# Side-chain changes in a minibinder against V/A-type ATPase subunit F

The target was V/A-type H+-transporting ATPase subunit F from Eubacteriales.

Target sequence: MRFFLISDNSDAMNGLRLAGIEGTVARSEADLRNALEMAAQQPDIAVLLVTEKIAETYTATLDSARAAGGPLLITVPSTGGGAAGKDRLTRYIREAIGVKI

Starting binder: SDFRRKAYADAKAVYDAFLENGLSEAGIRALAYIVMDEIERIKEKTEVDEEENEVLRLAYEAYSILAEYPGSEEARERIEEKFDEAREVAEN

Modelled complex:
Amino acid sequence: MRFFLISDNSDAMNGLRLAGIEGTVARSEADLRNALEMAAQQPDIAVLLVTEKIAETYTATLDSARAAGGPLLITVPSTGGGAAGKDRLTRYIREAIGVKI
Amino acid sequence: SDFRRKAYADAKAVYDAFLENGLSEAGIRALAYIVMDEIERIKEKTEVDEEENEVLRLAYEAYSILAEYPGSEEARERIEEKFDEAREVAEN
């Protein structure tokens, strides 16, 4: 069983790839639907990670995917969001690999 | 309830995926932090009863141990004990 990432941006995808997690960038609803279909056809993908921006932008599409079943969907914090401009995903990756921020 | 059982099952399925993936210690830590953040998000968005909160708390603690000691066999026993406790709450 493995993880797969659908990201709105290359930085999140590249960061999690360094952690050993494969993924793709989706820049449109069509990209997202293609990625969801591809993931649903791979029985070894147990957990599908989506960035917060994907989840916020394509809520209805992800709700439909949840209702259809398939891998467990988990939201990854967005880069550069929130007050103070802190990047929670970058912080998690840096803390995980031992780089202090 | 159905929420308790599903919360346990989902948290355990993610942990089982950690065990099967052969992720680096850095990957395990990053994902454990991501899962802990998702648990907090669920608690913020969902009115949970006492037992539902207990399942989520135990899962959070399990992932906290995983993030702190990602390659430790000793920590694995503690993590599995947390999931066993969560299962008990979810099923009773």

All structures and shifts in binding described here came from computation, not from measurement.

## Arg41Leu

Arg41Leu came out behind the starting design in the prediction. On binder helix 2, the arginine had formed a salt bridge with target Glu52 and a hydrogen bond to the backbone of target Thr75. Leucine can make neither, which probably outweighed any relief from repulsion near target Arg88, although the variant could not be placed reliably.

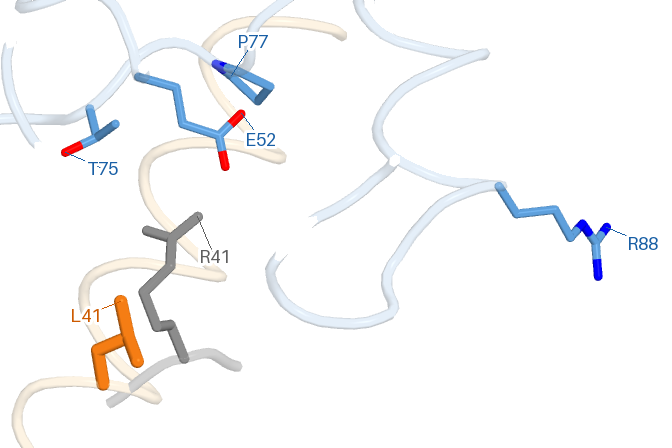
Arg41Leu, with the old side chain gray, the new one orange, and target Glu52, Thr75, Pro77 and Arg88 blue. Only one of the repeated predictions is pictured each time, with dashes for its possible hydrogen bonds; the text goes by what most predictions agree on, which may be fewer bonds.

## Gly27Met + Tyr33Phe

Gly27Met + Tyr33Phe gave a predicted loss. On helix 2, Gly27 had grazed target Ala19, and Tyr33 had rested against target Tyr92. Added bulk or the missing hydroxyl could have mattered, but with paired changes and an uncertain pose, neither could be singled out. The starting design stayed.

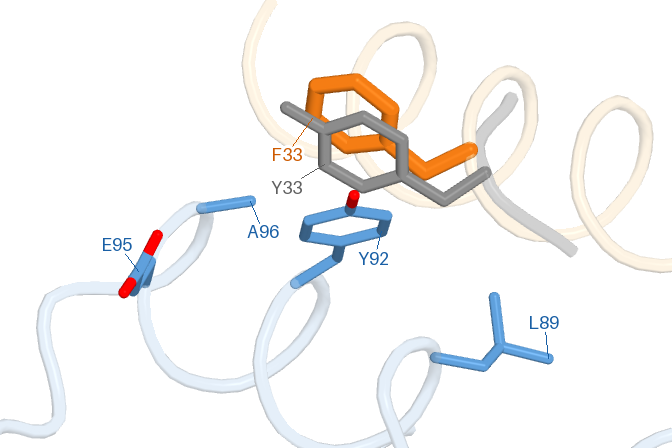
Tyr33Phe beside target Leu89, Tyr92, Glu95 and Ala96.

## Phe18Ile

With Phe18Ile, the design was expected to be a stronger binder, and it became the working design. This helix 1 position touched target Phe3 both before and after, while binder Leu23 picked up a contact with target Gly20. The smaller side chain may have let the adjoining loop settle closer.

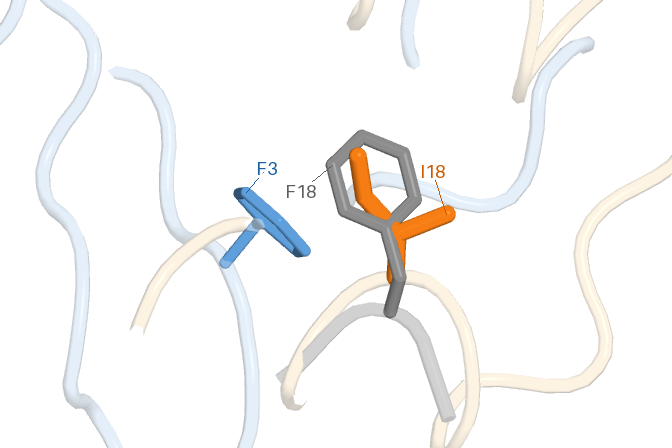
Phe18Ile next to target Phe3.

## Glu20Asp + Tyr33Leu

Glu20Asp + Tyr33Leu fell behind in the prediction and was dropped. The shorter acid at the end of helix 1 lost a hydrogen bond to the backbone of target Met1, and Leu33 reached target Tyr92 but no longer Ile93. Either loss might have been responsible, and a salt bridge gained between binder Arg41 and target Glu52 did not compensate.

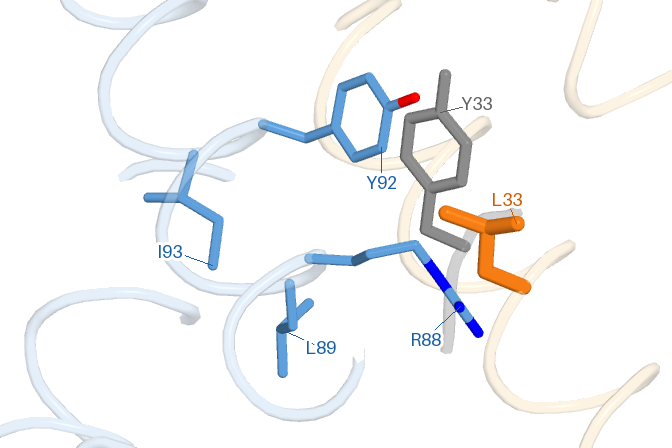
Tyr33Leu with target Arg88, Leu89, Tyr92 and Ile93.

## Ile18Phe + Ala26Leu

Ile18Phe + Ala26Leu was expected to make a weaker binder, so Ile18 stayed. Leu26 on helix 2 leaned on target Ala96, which alanine had only brushed, and Phe18 still met target Phe3. The contacts offered no clear reason for the loss, though the design did undo the favorable Phe18Ile change.

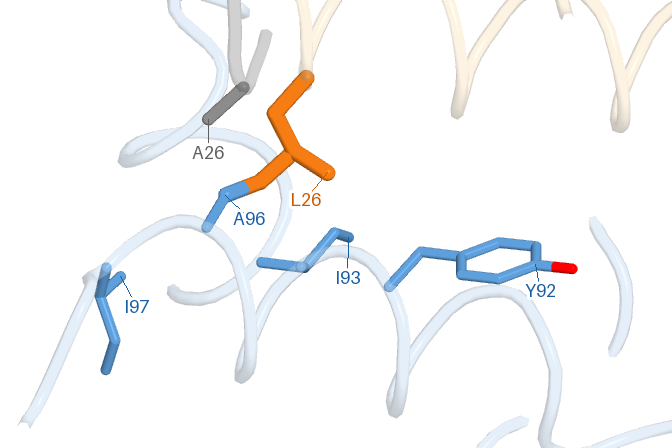
Ala26Leu near target Tyr92, Ile93, Ala96 and Ile97.

## Tyr33Ser

Tyr33Ser produced a large predicted loss and was rejected. The tyrosine had lain against Tyr92 and Ile93 on a target helix. Serine retains a hydroxyl but has no ring, so lost packing surface was the likely cause. There was no dependable pose to check this against.

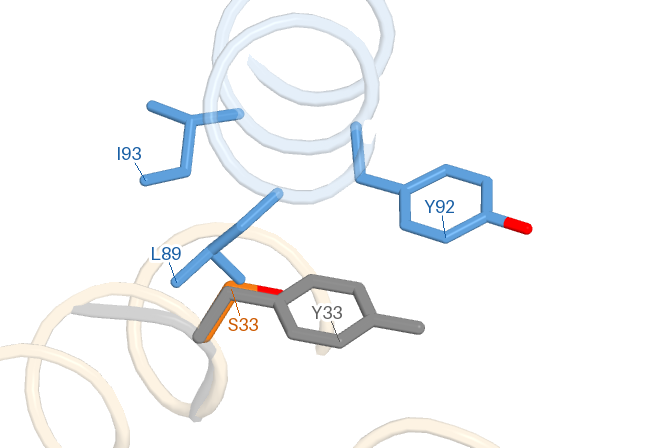
Tyr33Ser overlaid on the working design's pose, with target Leu89, Tyr92 and Ile93.

## Leu23Met + Tyr33Phe

Leu23Met + Tyr33Phe came out about level in the prediction and was not adopted. In the binder's loop, Met23 touched target Phe3 instead of Gly20, while Phe33 kept target Tyr92 and exchanged Ile93 for Ala96. This suggested that the ring at position 33 mattered more than its hydroxyl, although the two changes could have offset each other.

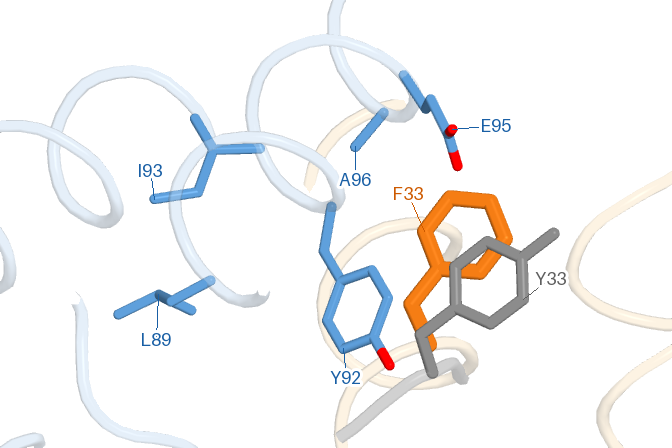
Tyr33Phe among target Leu89, Tyr92, Ile93, Glu95 and Ala96.

## Ile34Leu

Ile34Leu landed far behind the working design in the prediction. Ile34, on helix 2, had sat against Val76 in a target strand, and the variant's binding pose was uncertain. Leucine has the same size but branches farther from the backbone, so this site appeared to select for shape as well as hydrophobicity.

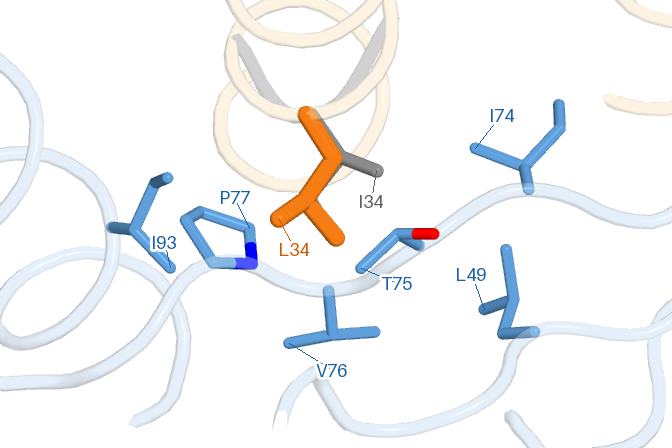
Ile34Leu overlaid on the working design's pose, with target Leu49, Ile74, Thr75, Val76, Pro77 and Ile93.

## Tyr33Asp

The Tyr33Asp design was expected to be a much weaker binder and was discarded. No reliable placement emerged. As with serine, the ring that had covered target Tyr92 and Ile93 was gone, and a charge would presumably be costly to bury against those side chains.

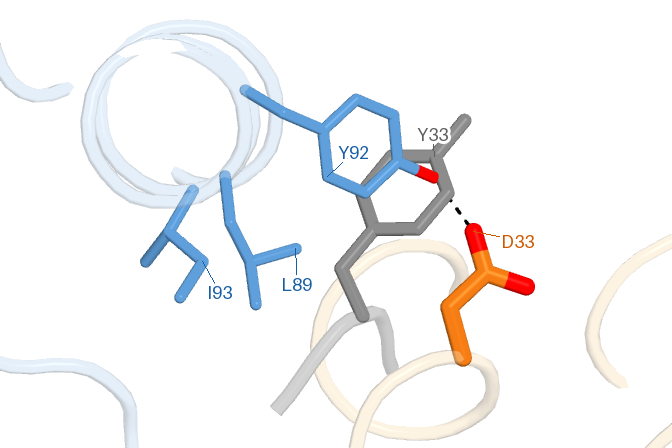
Tyr33Asp alongside target Leu89, Tyr92 and Ile93.

## Ala30Leu

Ala30Leu brought a large predicted gain and joined Ile18 in the working design. From helix 2, alanine had only skimmed target Ile93, Ala96 and Ile97, whereas leucine nestled against target Leu16, Ala19, Tyr92 and Ile93. It appeared to fill a hydrophobic hollow between two helical stretches of the target. Binder Tyr33 also gained contacts with target Glu95 and Ala96, while binder Leu23 let go of target Gly20.

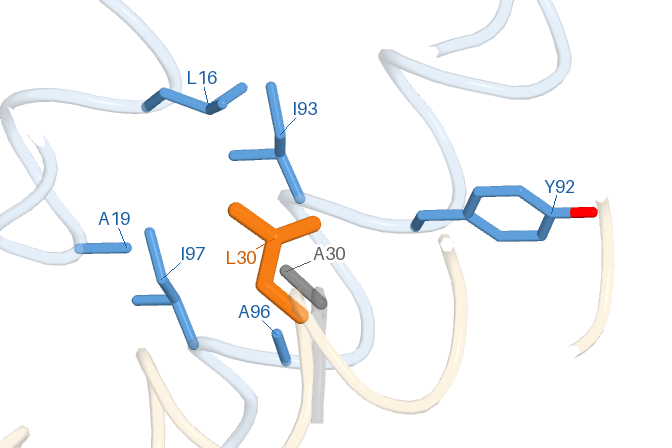
Ala30Leu with target Leu16, Ala19, Tyr92, Ile93, Ala96 and Ile97.

## Glu25Trp + Leu30Val

A predicted loss followed Glu25Trp + Leu30Val, so Leu30 was retained. Valine still touched target Leu16, Tyr92 and Ile93 but missed Ala19. Trp25, on helix 2, found no steady partner where glutamate had grazed target Lys100. Valine's shorter reach was a plausible cause, though it was not tested alone.

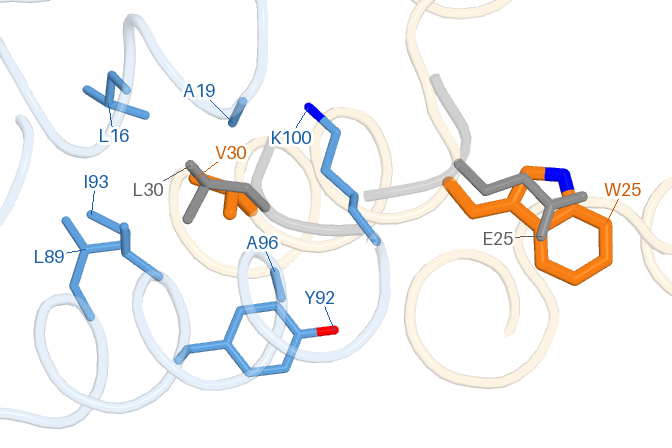
Leu30Val and Glu25Trp with target residues including Leu16, Ala19, Tyr92, Ile93 and Lys100.

## Ile34Pro

The prediction put Ile34Pro far behind the working design. The change removed the isoleucine that met target Val76, and no trustworthy pose was found. Proline lacks a backbone amide hydrogen, so it may also have distorted helix 2, which carried much of the interface.

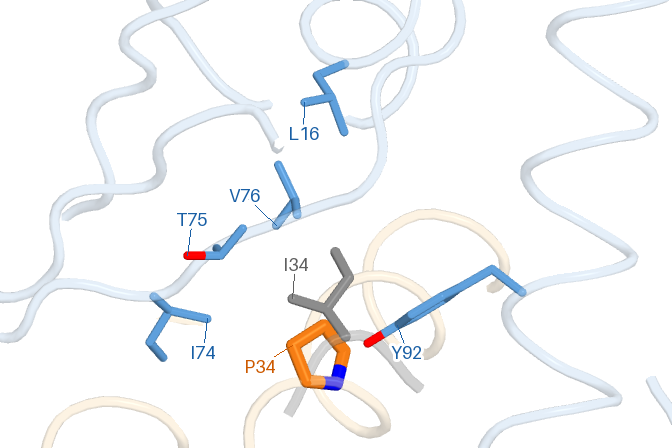
Ile34Pro near target Leu16, Ile74, Thr75, Val76 and Tyr92.

## Val14Leu + Glu20Gln

Val14Leu + Glu20Gln, both on helix 1, was expected to bind more weakly and was set aside. Leu14 added target Val47 to the existing contacts with Phe3 and Ile74. However, Gln20 loosened from target Met1, and binder Leu30 lost target Ala19. The larger residue at 14 may have nudged the binder, but its effect could not be separated from that of Gln20.

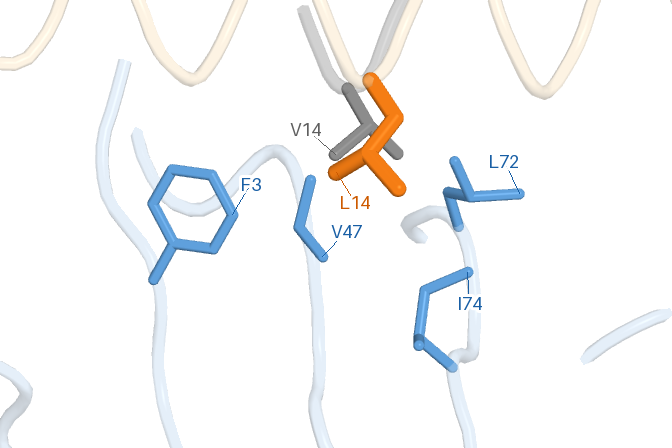
Val14Leu facing target Phe3, Val47, Leu72 and Ile74.

## Arg41Tyr

Arg41Tyr registered a predicted loss and was not kept. In this working design's model, arginine made only glancing contact with target Glu52 and Thr75, and tyrosine grazed Glu52 alone. That small difference explained little, but losing a positive charge near the target's glutamate would fit both this result and Arg41Leu.

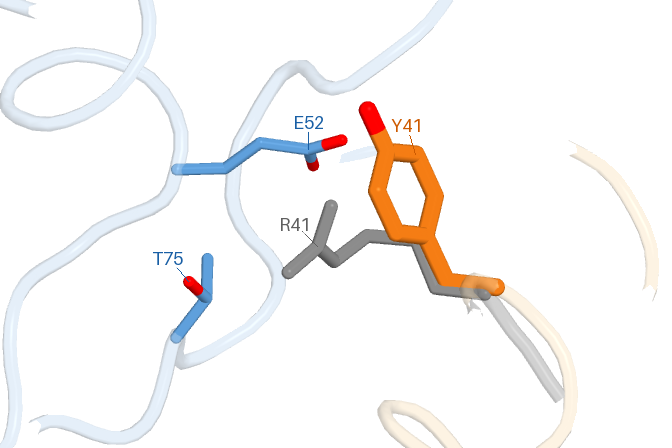
Arg41Tyr beside target Glu52 and Thr75.

## Glu38Asp

Glu38Asp came out ahead in the prediction and was carried forward. Glutamate on helix 2 had touched target Thr75, while aspartate met both Ile74 and Thr75. A salt bridge also appeared between binder Lys45 and target Glu56. Since the charge was unchanged, the shorter side chain probably fitted better against this strand.

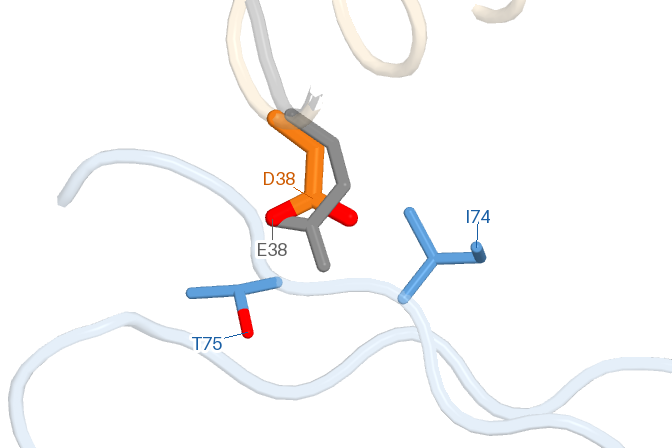
Glu38Asp next to target Ile74 and Thr75.

## Asp38Glu + Arg41Phe

Asp38Glu + Arg41Phe was expected to be a weaker binder, leaving the working design intact. Glu38 only skimmed target Thr75, and Phe41 had no stable contact to replace arginine's salt bridge to target Glu52 and hydrogen bond to the Thr75 backbone. Binder Lys45 lost its salt bridge too. Both changes could have contributed.

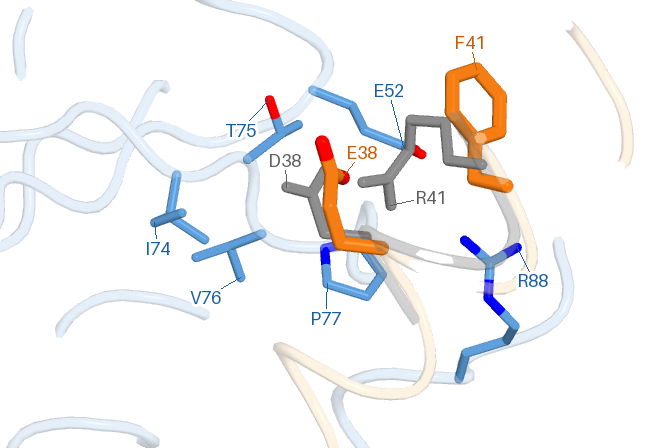
Arg41Phe and Asp38Glu with target Glu52, Ile74, Thr75, Val76, Pro77 and Arg88.

## Ile34Val

Ile34Val fell behind in the prediction, so isoleucine stayed. Valine still met target Val76, but the bridge from binder Lys45 to target Glu56 disappeared. Valine is one carbon smaller but shares isoleucine's branching near the backbone, which may explain why the predicted loss was milder than those for leucine and proline.

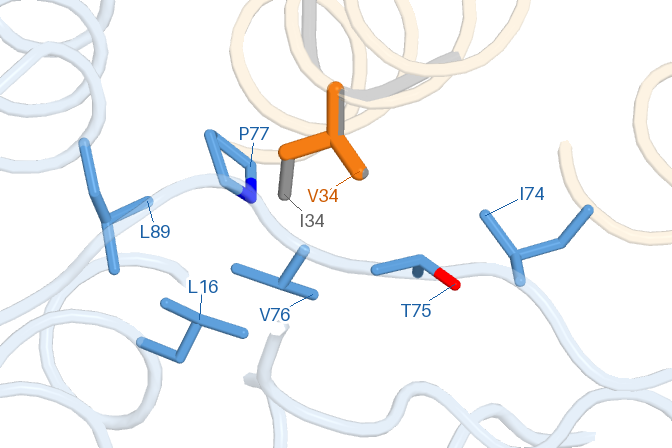
Ile34Val among target Leu16, Ile74, Thr75, Val76, Pro77 and Leu89.

## Asn21Ser + Leu23Tyr

Asn21Ser + Leu23Tyr, both in the binder's loop, yielded a predicted gain and was kept. Leu23 had touched target Phe3, whereas tyrosine spread across target Arg2, Phe3 and Ile21 and hydrogen-bonded to the Phe3 backbone. Ser21 gave up asparagine's contact with target Phe3 and its hydrogen bond to target Met1, but binder Glu20 gained a backbone-to-backbone bond with that methionine. Binder Lys45 lost its salt bridge. The tyrosine's mix of packing and polar bonding looked useful, but the gain belonged to the pair.

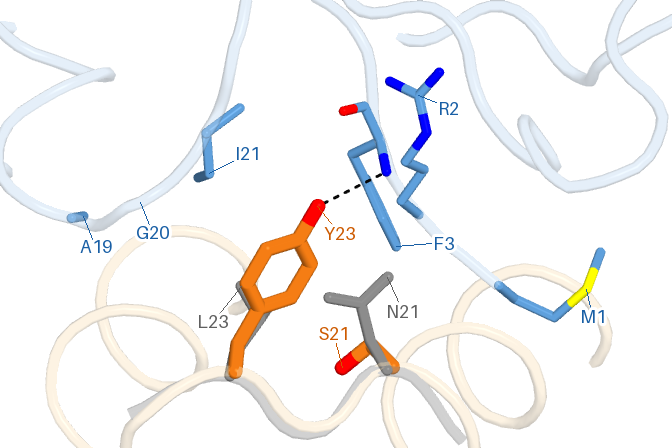
Leu23Tyr and Asn21Ser with target Met1, Arg2, Phe3, Ala19, Gly20 and Ile21.

## Phe18Ile + Asn21Ser + Leu23Tyr + Ala30Leu + Glu38Asp

The best design overall carried these five changes. It came out far ahead of the start in the prediction, with a confidently modelled interface.

Final binder: SDFRRKAYADAKAVYDAILESGYSEAGIRLLAYIVMDDIERIKEKTEVDEEENEVLRLAYEAYSILAEYPGSEEARERIEEKFDEAREVAEN

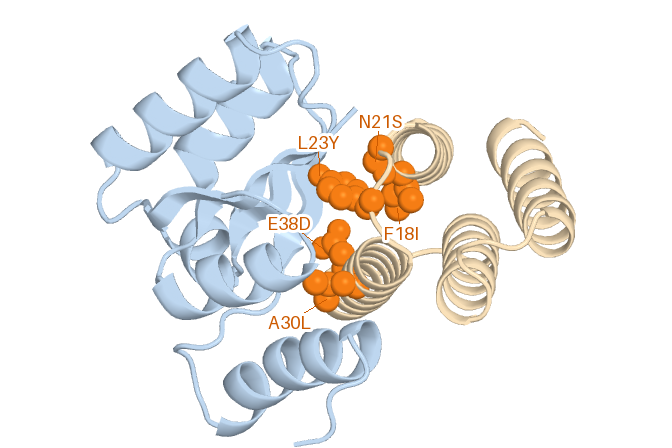
The final complex, with the target pale blue, the binder pale orange and side chains that differ from the start as orange spheres.

## What this target wants from a binder

The predictions favored a closely fitted hydrophobic center on binder helix 2: leucine at 30 against target Leu16, Tyr92 and Ile93, an aromatic ring at 33 against target Tyr92, and isoleucine at 34 against target Val76. A second cluster surrounded target Phe3, using binder Val14, Ala17, Ile18, Leu31 and Tyr23, the last favored together with Ser21.

At the polar edge, the predictions preferred the shorter acid at 38 and arginine at 41, although arginine's salt bridge came and went between models and was absent from the final one. Binder Asp37 bonded to target Arg88 and Tyr92 but was never varied.

The changes most worth avoiding, judging by the predicted losses, were small polar residues at 33 and leucine or proline at 34, followed by valine at 34 and hydrophobic or aromatic replacements for Arg41.